# Designing a minibinder against a gammaproteobacterial aspartyl protease

The target is an aspartyl protease from Gammaproteobacteria: MGKVTTNIKLRNFNDTTATPLELNNVIVDSGATLLCLSPRLIQQLNLTRIHSVKVNTSMGVEQLSTYGAVELEIEQRKGIFEVMELKHPKIEALVGQIPLERLDFLIHPGINRLIPNPEHDNQLILDQLVLDLW

The starting design is a 77-residue minibinder: MSLRDRARRAIRLVKQQLRERGIDPDDVRPAPNAIRAYRHRSRRGRFLTFSVALYNRDGNFVAFVSVDLPDDDDDDQ

Co-folded model of the target and the binder:
């Protein structure tokens, strides 16, 4: 699979007046679970720390913090997400599987792009019912 | 199984995960546009993945939970 990138917009969900932060050529990494952001972006967005998760590294188990809530937009599809702290010297953002599944995108390795899932039919029906029955 | 039963099962699983994380489900709720469910097909069968962001009464984000449900007996639709 070749390198897949996308442009994204990010906003602190609790800051209703903020102009979204735009990032271009953000790497899509299906091996990552969450949306991942550098400490610099987390601070710039003023996100709130939620909890720690354990990850395996070459140095053993390491704890990384998660933050939220961020509103993420990819190609006019929006959602609310928790983000994982990204410790990388050069990469500041990664789009993992949860944002792809939540926004219902497919990875097309032949053209290195995200494609909206053409079979995306039943998303909103369950959403409203869960709101009603919570 | 009915759509209502799927919603109840999803809510039950989400609340169970919240309790395992030490979060009282009565202290949080999903916000509009913070809930998504997706069907997907794999060699292991069909699944409905339900994902939800949860907020406290002050509107602050508390948790994100994702659960898988079998996309069950209504395949013949």
């Amino acid at each position: 699979m070749g390198k897949v990138t996308t442009n994204i917009k990010l906003r602190n969900f609790n800051d209703t007046t903020a102009t979204p932060l735009e990032l271009n050529n953000v790497i899509v990494d299906s091996g990552a679970t969450l949306l991942c952001l550098s400490p610099r972006l987390i601070q710039q967005l003023n996100l709130t720390r939620i909890h720690s998760v354990k990850v395996n590294t070459s140095m053993g188990v390491e704890q990384l913090s998660t933050y939220g809530a961020v509103e993420l937009e990819i190609e006019q599809r929006k959602g609310i997400f928790e983000v994982m702290e990204l410790k990388h010297p050069k990469i500041e953002a990664l789009v993992g599987q949860i944002p792809l599944e939540r926004l219902d995108f497919l990875i097309h390795p032949g053209i290195n792009r995200l494609i909206p899932n053409p079979e995306h039919d039943n998303q909103l029906i369950l959403d409203q019912l869960v709101l009603d029955l919570w | 199984m009915s759509l209502r039963d799927r919603a109840r099962r999803a809510i039950r699983l989400v609340k169970q995960q919240l309790r395992e994380r030490g979060i009282d489900p009565d202290d949080v709720r999903p916000a509009p546009n913070a809930i998504r469910a997706y069907r997907h097909r794999s060699r292991r069968g069909r699944f409905l993945t339900f994902s939800v962001a949860l907020y406290n009464r002050d509107g602050n984000f508390v948790a994100f939970v994702s659960v898988d449900l079998p996309d069950d007996d209504d395949d013949d639709q």

All structures and binding effects described here are computed, not measured.

## The binder's loops and first strand

The first trial is F61L, in a binder loop. The starting design has no reliable placement on the target, so Phe61 has no known partners. Predicted affinity is essentially unaltered. The leucine version cannot be placed either, which says little about the position, and Phe61 stays.

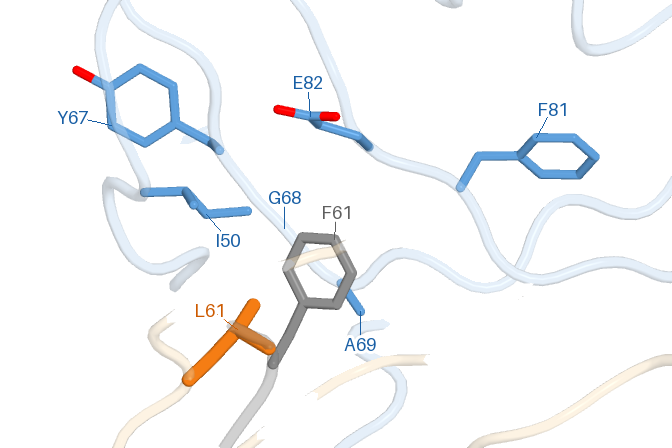
F61L near target Ile50, Gly68, Ala69 and Phe81, with the old side chain gray, the new one orange and target residues blue. In every panel, a dashed line is a polar contact in that particular model; the text goes by what most predictions agree on, which may be fewer bonds.

Next comes N33R/R36Q, changing a loop residue and a first-strand residue, neither with established contacts. Versus the starting design, this pair is predicted to bind far better. Binder Arg33 rests against target Phe13 and hydrogen-bonds through its backbone to Asp127. Binder Gln36 lies against target Ile80 and Arg102, hydrogen-bonding to the Ile80 backbone and to Arg102. A neutral amide may suit this spot better than an arginine facing another positive charge, though the credit cannot be divided between the replacements. Both carry forward in the best design so far.

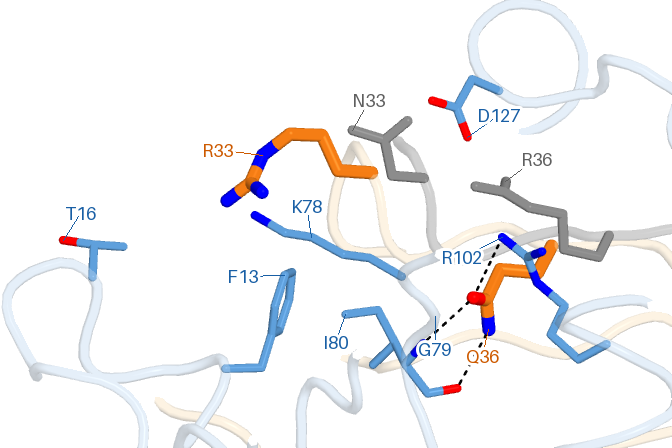
N33R/R36Q, with target residues including Phe13, Ile80, Arg102 and Asp127.

F61I revisits binder Phe61, which now sits against target Thr48, Ile50, Gly68 and Ala69. Here the modelled binding deteriorates. Ile61 only grazes target Phe13 and Ala69, and binder Gln36 loses Arg102. A short, branched side chain probably cannot cover this patch as a flat ring does, so Phe61 is kept.

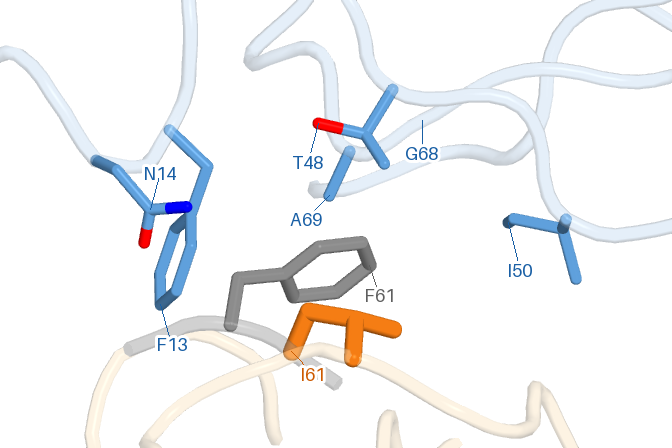
F61I, with target Phe13, Thr48, Ile50, Gly68 and Ala69.

Y38D replaces a first-strand tyrosine that touches target Ile98, Glu101 and Arg102. With it, the target is expected to find the binder a looser partner. Of those three, Asp38 retains only Arg102, and binder His40 loses its hydrogen bond to Glu101. A negative charge might seem a good match for Arg102, but it also comes near Glu101 and gives up the ring's broad surface. Tyr38 stays.

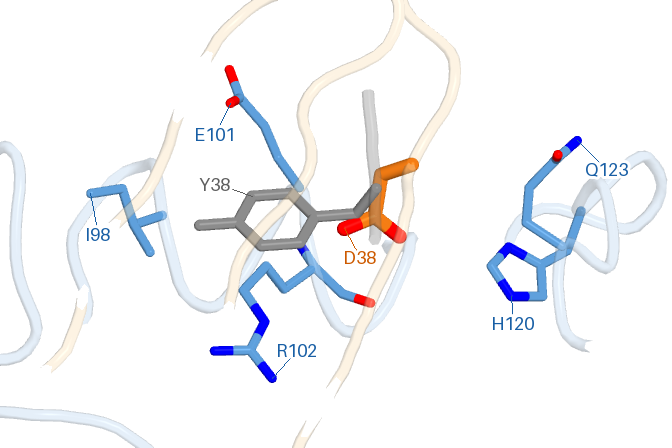
Y38D, with target Ile98, Glu101 and Arg102.

## Around the target's C-terminal end

L3W/L18F enlarges two residues in the binder's helix: Leu3, which contacts target Leu126 and Leu129, and Leu18, which contacts Trp134. Predicted binding worsens sharply. Trp3 meets Leu124 and Leu126 but not Leu129, Phe18 still touches Trp134, and binder Gln36 again loses Arg102. The extra bulk may shift how the binder sits, but either replacement could be responsible. Neither is kept.

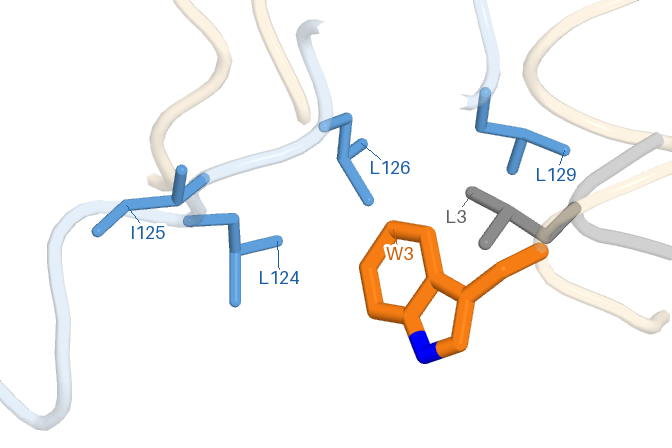
L3W, with target Leu124, Leu126 and Leu129.

In the same helix, I11T changes an isoleucine that lies against target Val130, Leu133 and Trp134. With it in place, predicted binding is stronger than for the best design so far. Thr11 touches only Trp134, and binder Phe50 loses Val130. A smaller, more polar side chain might ease crowding, but the contacts do not explain the gain. I11T carries forward.

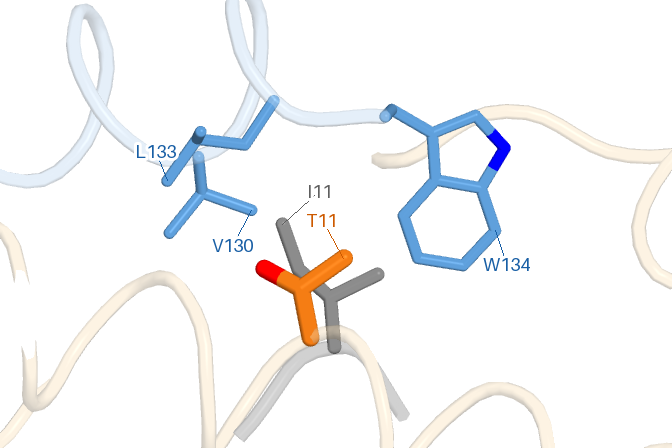
I11T, with target Val130, Leu133 and Trp134.

V28W alters a binder loop residue whose backbone hydrogen-bonds to target Trp134. Computed affinity is severely compromised, and the binder no longer settles into a dependable position. Tryptophan has the same backbone groups as valine, so its bulk probably disturbs the loop or crowds the target. Val28 remains.

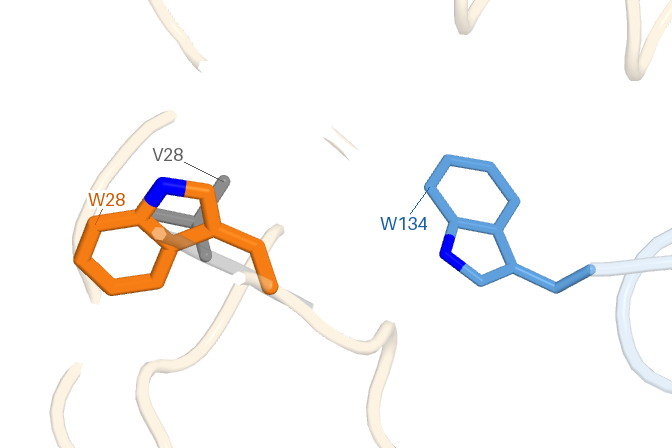
V28W beside target Trp134.

## The binder's sheet

F64M, in the third strand, replaces a ring resting on target Ile80, Phe81 and Glu82. Versus the best design so far, it is predicted to bind far worse. Met64 reaches the same residues, but elsewhere binder Pro32 loses Leu131 and His40 loses Glu101. A rigid ring may brace the sheet better than a flexible chain can. Phe64 is retained.

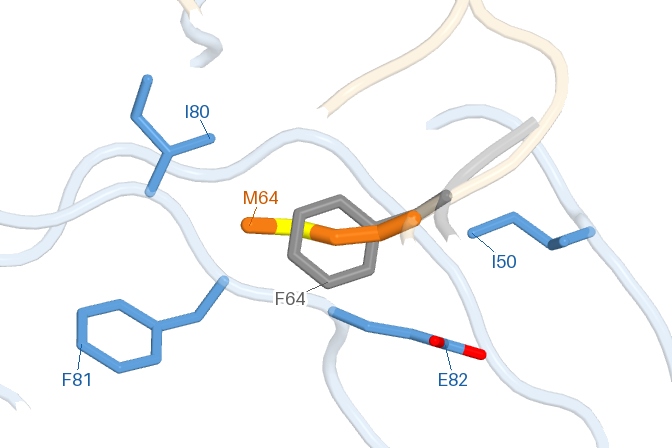
F64M, with target Ile80, Phe81 and Glu82.

F47R changes a second-strand residue with no consistent target contact. The takeaway from the prediction is that binding improves. Arg47 makes no consistent contact either, but binder Leu3 and Ala37 now touch target Leu124, with Ala37 also forming a backbone-to-backbone hydrogen bond to it. Meanwhile, binder Tyr38 loses Ile98, and hydrogen bonds to Glu101 and Gln97 disappear. The effect appears indirect, perhaps a small shift of the sheet toward Leu124. F47R joins the best design so far.

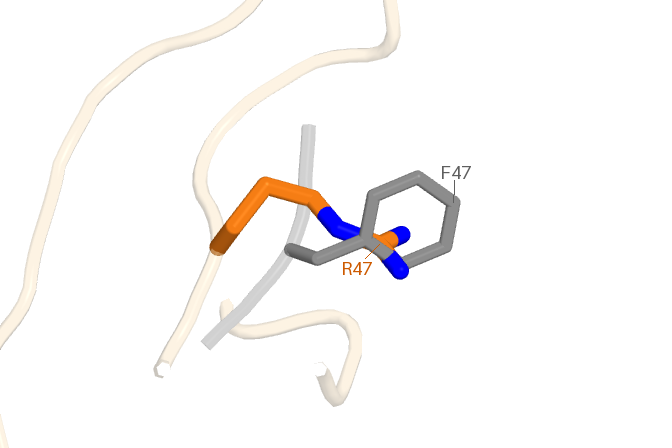
F47R, with no target residue close enough to be drawn.

Y38A trims binder Tyr38, now in contact with target Glu101, Arg102 and Asn122, to a methyl side chain. The target is predicted to find this a much looser partner. Ala38 holds only Arg102, and binder Gln36 loses its hold on that arginine. As with aspartate, the missing ring is the likely cause, here without an added charge to blame. The replacement is dropped.

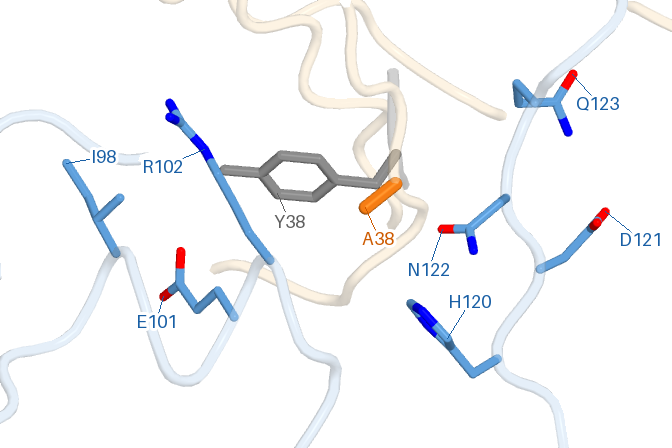
Y38A, with target Glu101, Arg102 and Asn122.

F64M returns, this time in the design carrying Arg47, where binder Phe64 still meets target Ile80, Phe81 and Glu82. Modelled binding worsens greatly. Methionine again keeps those neighbors while binder Pro32 loses Leu131, and the Gln36 hydrogen bond to Arg102 also goes. The repeat suggests that shape matters here beyond which residues are touched, and Phe64 stays.

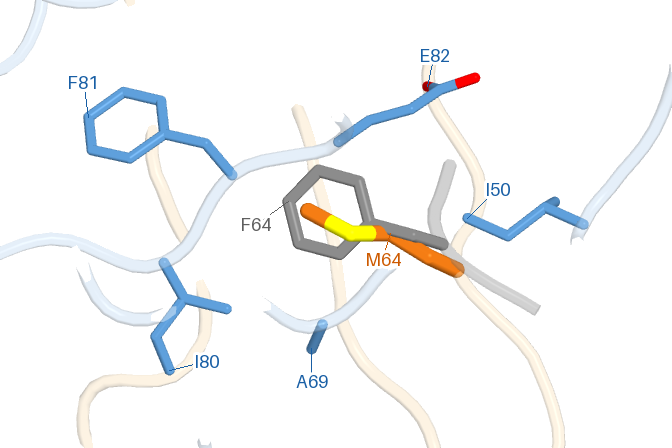
F64M, with target Ile50, Ile80, Phe81 and Glu82.

## The helix and strands along the target's 122–134 stretch

R4K swaps a helix residue that only brushes target Leu129 and Leu133. With lysine in place, predicted binding is about the same as for the best design so far. Lys4 brushes the same leucines, as seems reasonable for another long, positive side chain at the rim of the interface. Arg4 is kept.

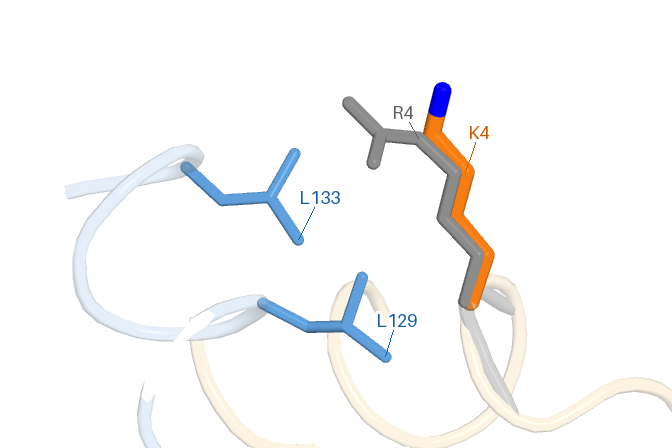
R4K, with target Leu129 and Leu133.

I35V/H40Y changes two first-strand residues. Binder Ile35 nestles against target Asp127, Val130 and Leu131, while His40 touches Glu101. Predicted affinity is heavily compromised. Both new side chains keep those partners, yet binder Ala37 loses its backbone hydrogen bond to Leu124, and Pro32 loses Leu131. The strand may sit less well, but the trial cannot say which replacement is at fault. Both are discarded.

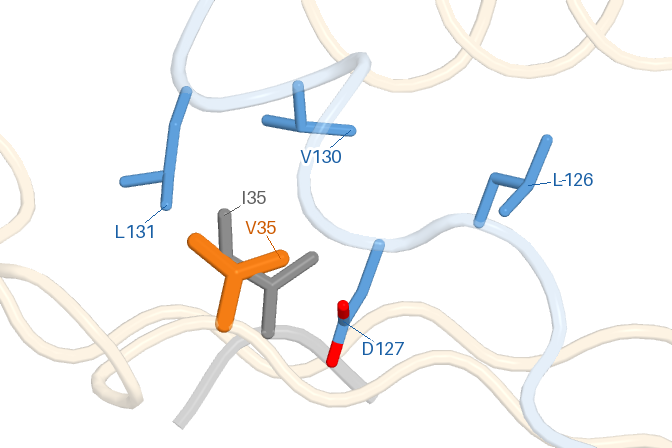
I35V, with target Asp127, Val130 and Leu131.

In R39L/L54K, one replacement removes binder Arg39, which lies along target Leu124 and hydrogen-bonds through its backbone to Asn122. The other removes second-strand Leu54, which contacts Trp134. This variant is expected to bind far worse than the best design so far, and no trustworthy placement emerges. Leucine might unsettle the pairing with Asn122, or lysine might put a charge in a hydrophobic spot. The two cannot be separated, and neither is adopted.

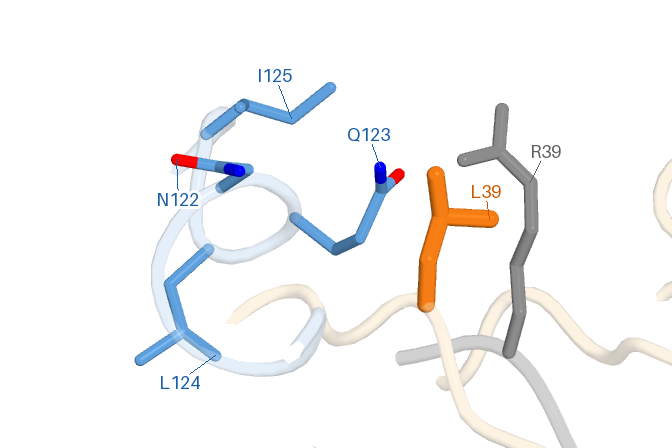
R39L, with target Asn122, Gln123 and Leu124.

Y38Q offers a neutral, polar substitute for binder Tyr38 and its contacts with target Glu101, Arg102 and Asn122. In the prediction, binding deteriorates steeply. Gln38 trades those partners for a hydrogen bond to the backbone of target Lys78. Binder Gln36 also turns toward Lys78 and leaves Arg102. With aspartate, alanine and glutamine all falling short, the large ring probably helps hold this strand in place. Tyr38 remains.

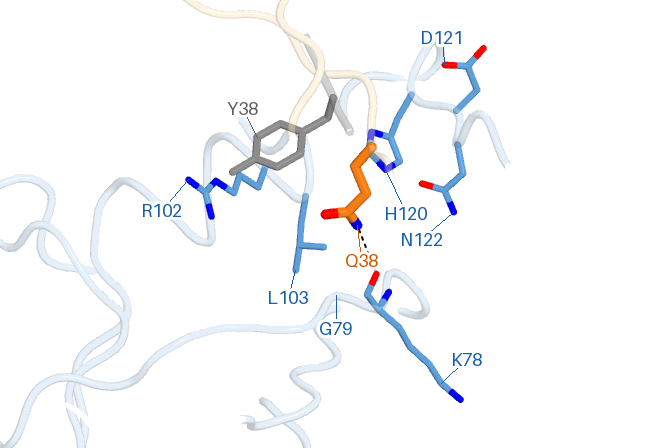
Y38Q, with target Lys78, Arg102 and Asn122.

V14A shortens a binder helix residue lying against target Trp134. The target is expected to find the result a far looser partner. Ala14 still touches Trp134, but binder Leu3 loses Leu124, and target Arg102 leaves Gln36 for binder Thr49, Ser66 and Asp68. Even a new salt bridge with Asp68 does not compensate, perhaps because alanine supports the tryptophan too thinly. Val14 stays.

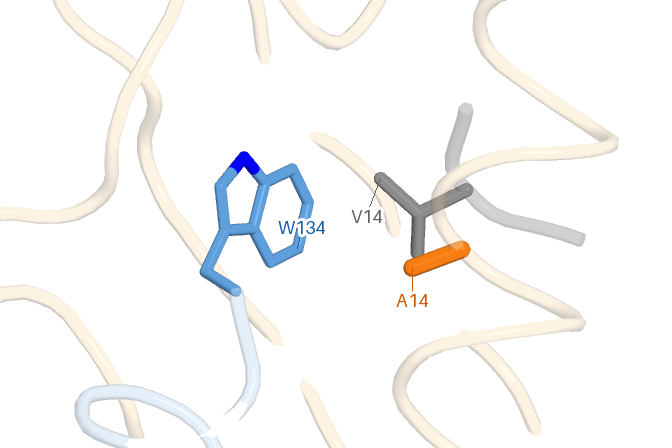
V14A beside target Trp134.

I35W puts a large ring where binder Ile35 meets target Asp127, Val130 and Leu131. Computed binding worsens substantially. Trp35 reaches Leu126 and Trp134 instead, while binder Pro32 loses Leu131 and Phe50 loses Val130. The ring seems too large for the isoleucine's niche, and Ile35 is kept.

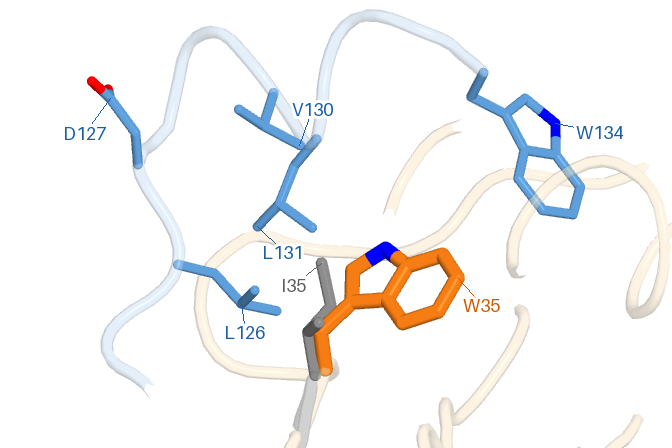
I35W, with target Leu126, Asp127, Val130, Leu131 and Trp134.

## The loop facing target Ile50 and Ala69

F61I is tried again, with binder Phe61 now touching target Asn14 as well as Thr48, Ile50, Gly68 and Ala69. With isoleucine in place, predicted binding is far weaker than for the best design so far. This time the binder cannot be reliably positioned at all, which supports the idea that the ring anchors this loop. Phe61 stays.

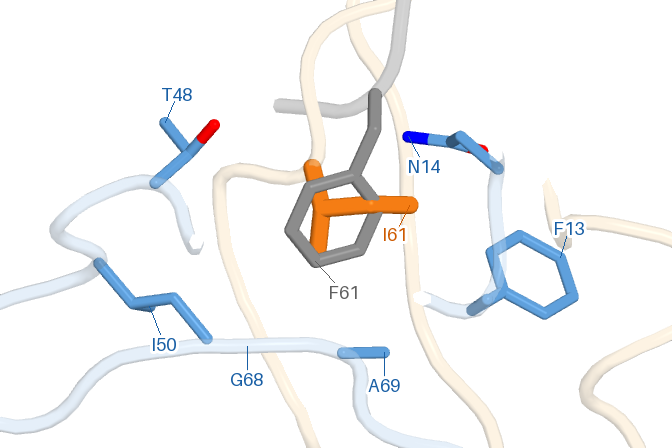
F61I, with target Asn14, Thr48, Ile50, Gly68 and Ala69.

## What this target wants from a binder

The best design overall carries I11T/N33R/R36Q/F47R. It has a confidently modelled interface and is predicted to bind far better than the start.

Its sequence is: MSLRDRARRATRLVKQQLRERGIDPDDVRPAPRAIQAYRHRSRRGRRLTFSVALYNRDGNFVAFVSVDLPDDDDDDQ

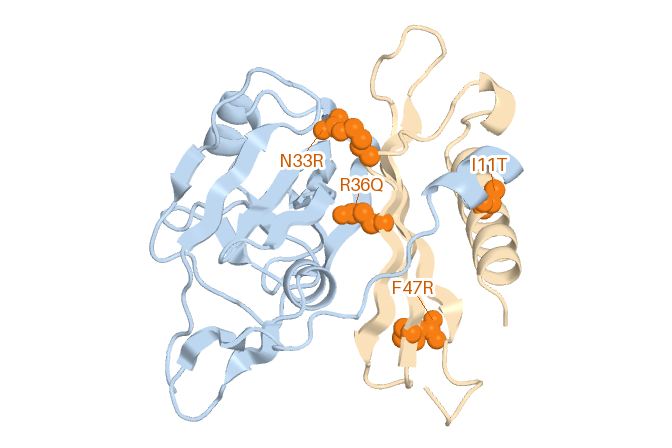
The whole final complex, with the target pale blue, the binder pale orange and the side chains that differ from the start as orange spheres.

The predictions favor aromatic rings at three binder positions: Tyr38 against target Glu101, Arg102 and Asn122, Phe61 against the patch around Ile50 and Ala69, and Phe64 against Ile80, Phe81 and Glu82. They also favor Gln36, hydrogen-bonded to target Arg102 and the Ile80 backbone, together with Arg33 beside Phe13, although these two were only introduced as a pair.

Along the target's C-terminal stretch, the modelled binder pairs the backbones of Ala37 and Arg39 with target Leu124 and Asn122, and sets a medium-sized hydrophobic side chain, Ile35, against Val130 and Leu131. It surrounds target Trp134 with residues including Thr11, Val14, Leu18 and Leu54. Threonine is favored over isoleucine at binder position 11, and arginine over phenylalanine at 47, for reasons the contacts leave unclear. Position 4 accepts arginine or lysine.

The predictions argue against giving up those aromatic rings, shrinking Val14, or placing tryptophan at binder position 28 or 35. They also disfavor L3W/L18F, I35V/H40Y and R39L/L54K as pairs. Several of these variants keep their local contacts and still fare much worse in the models, so a replacement is best judged by how the whole binder sits.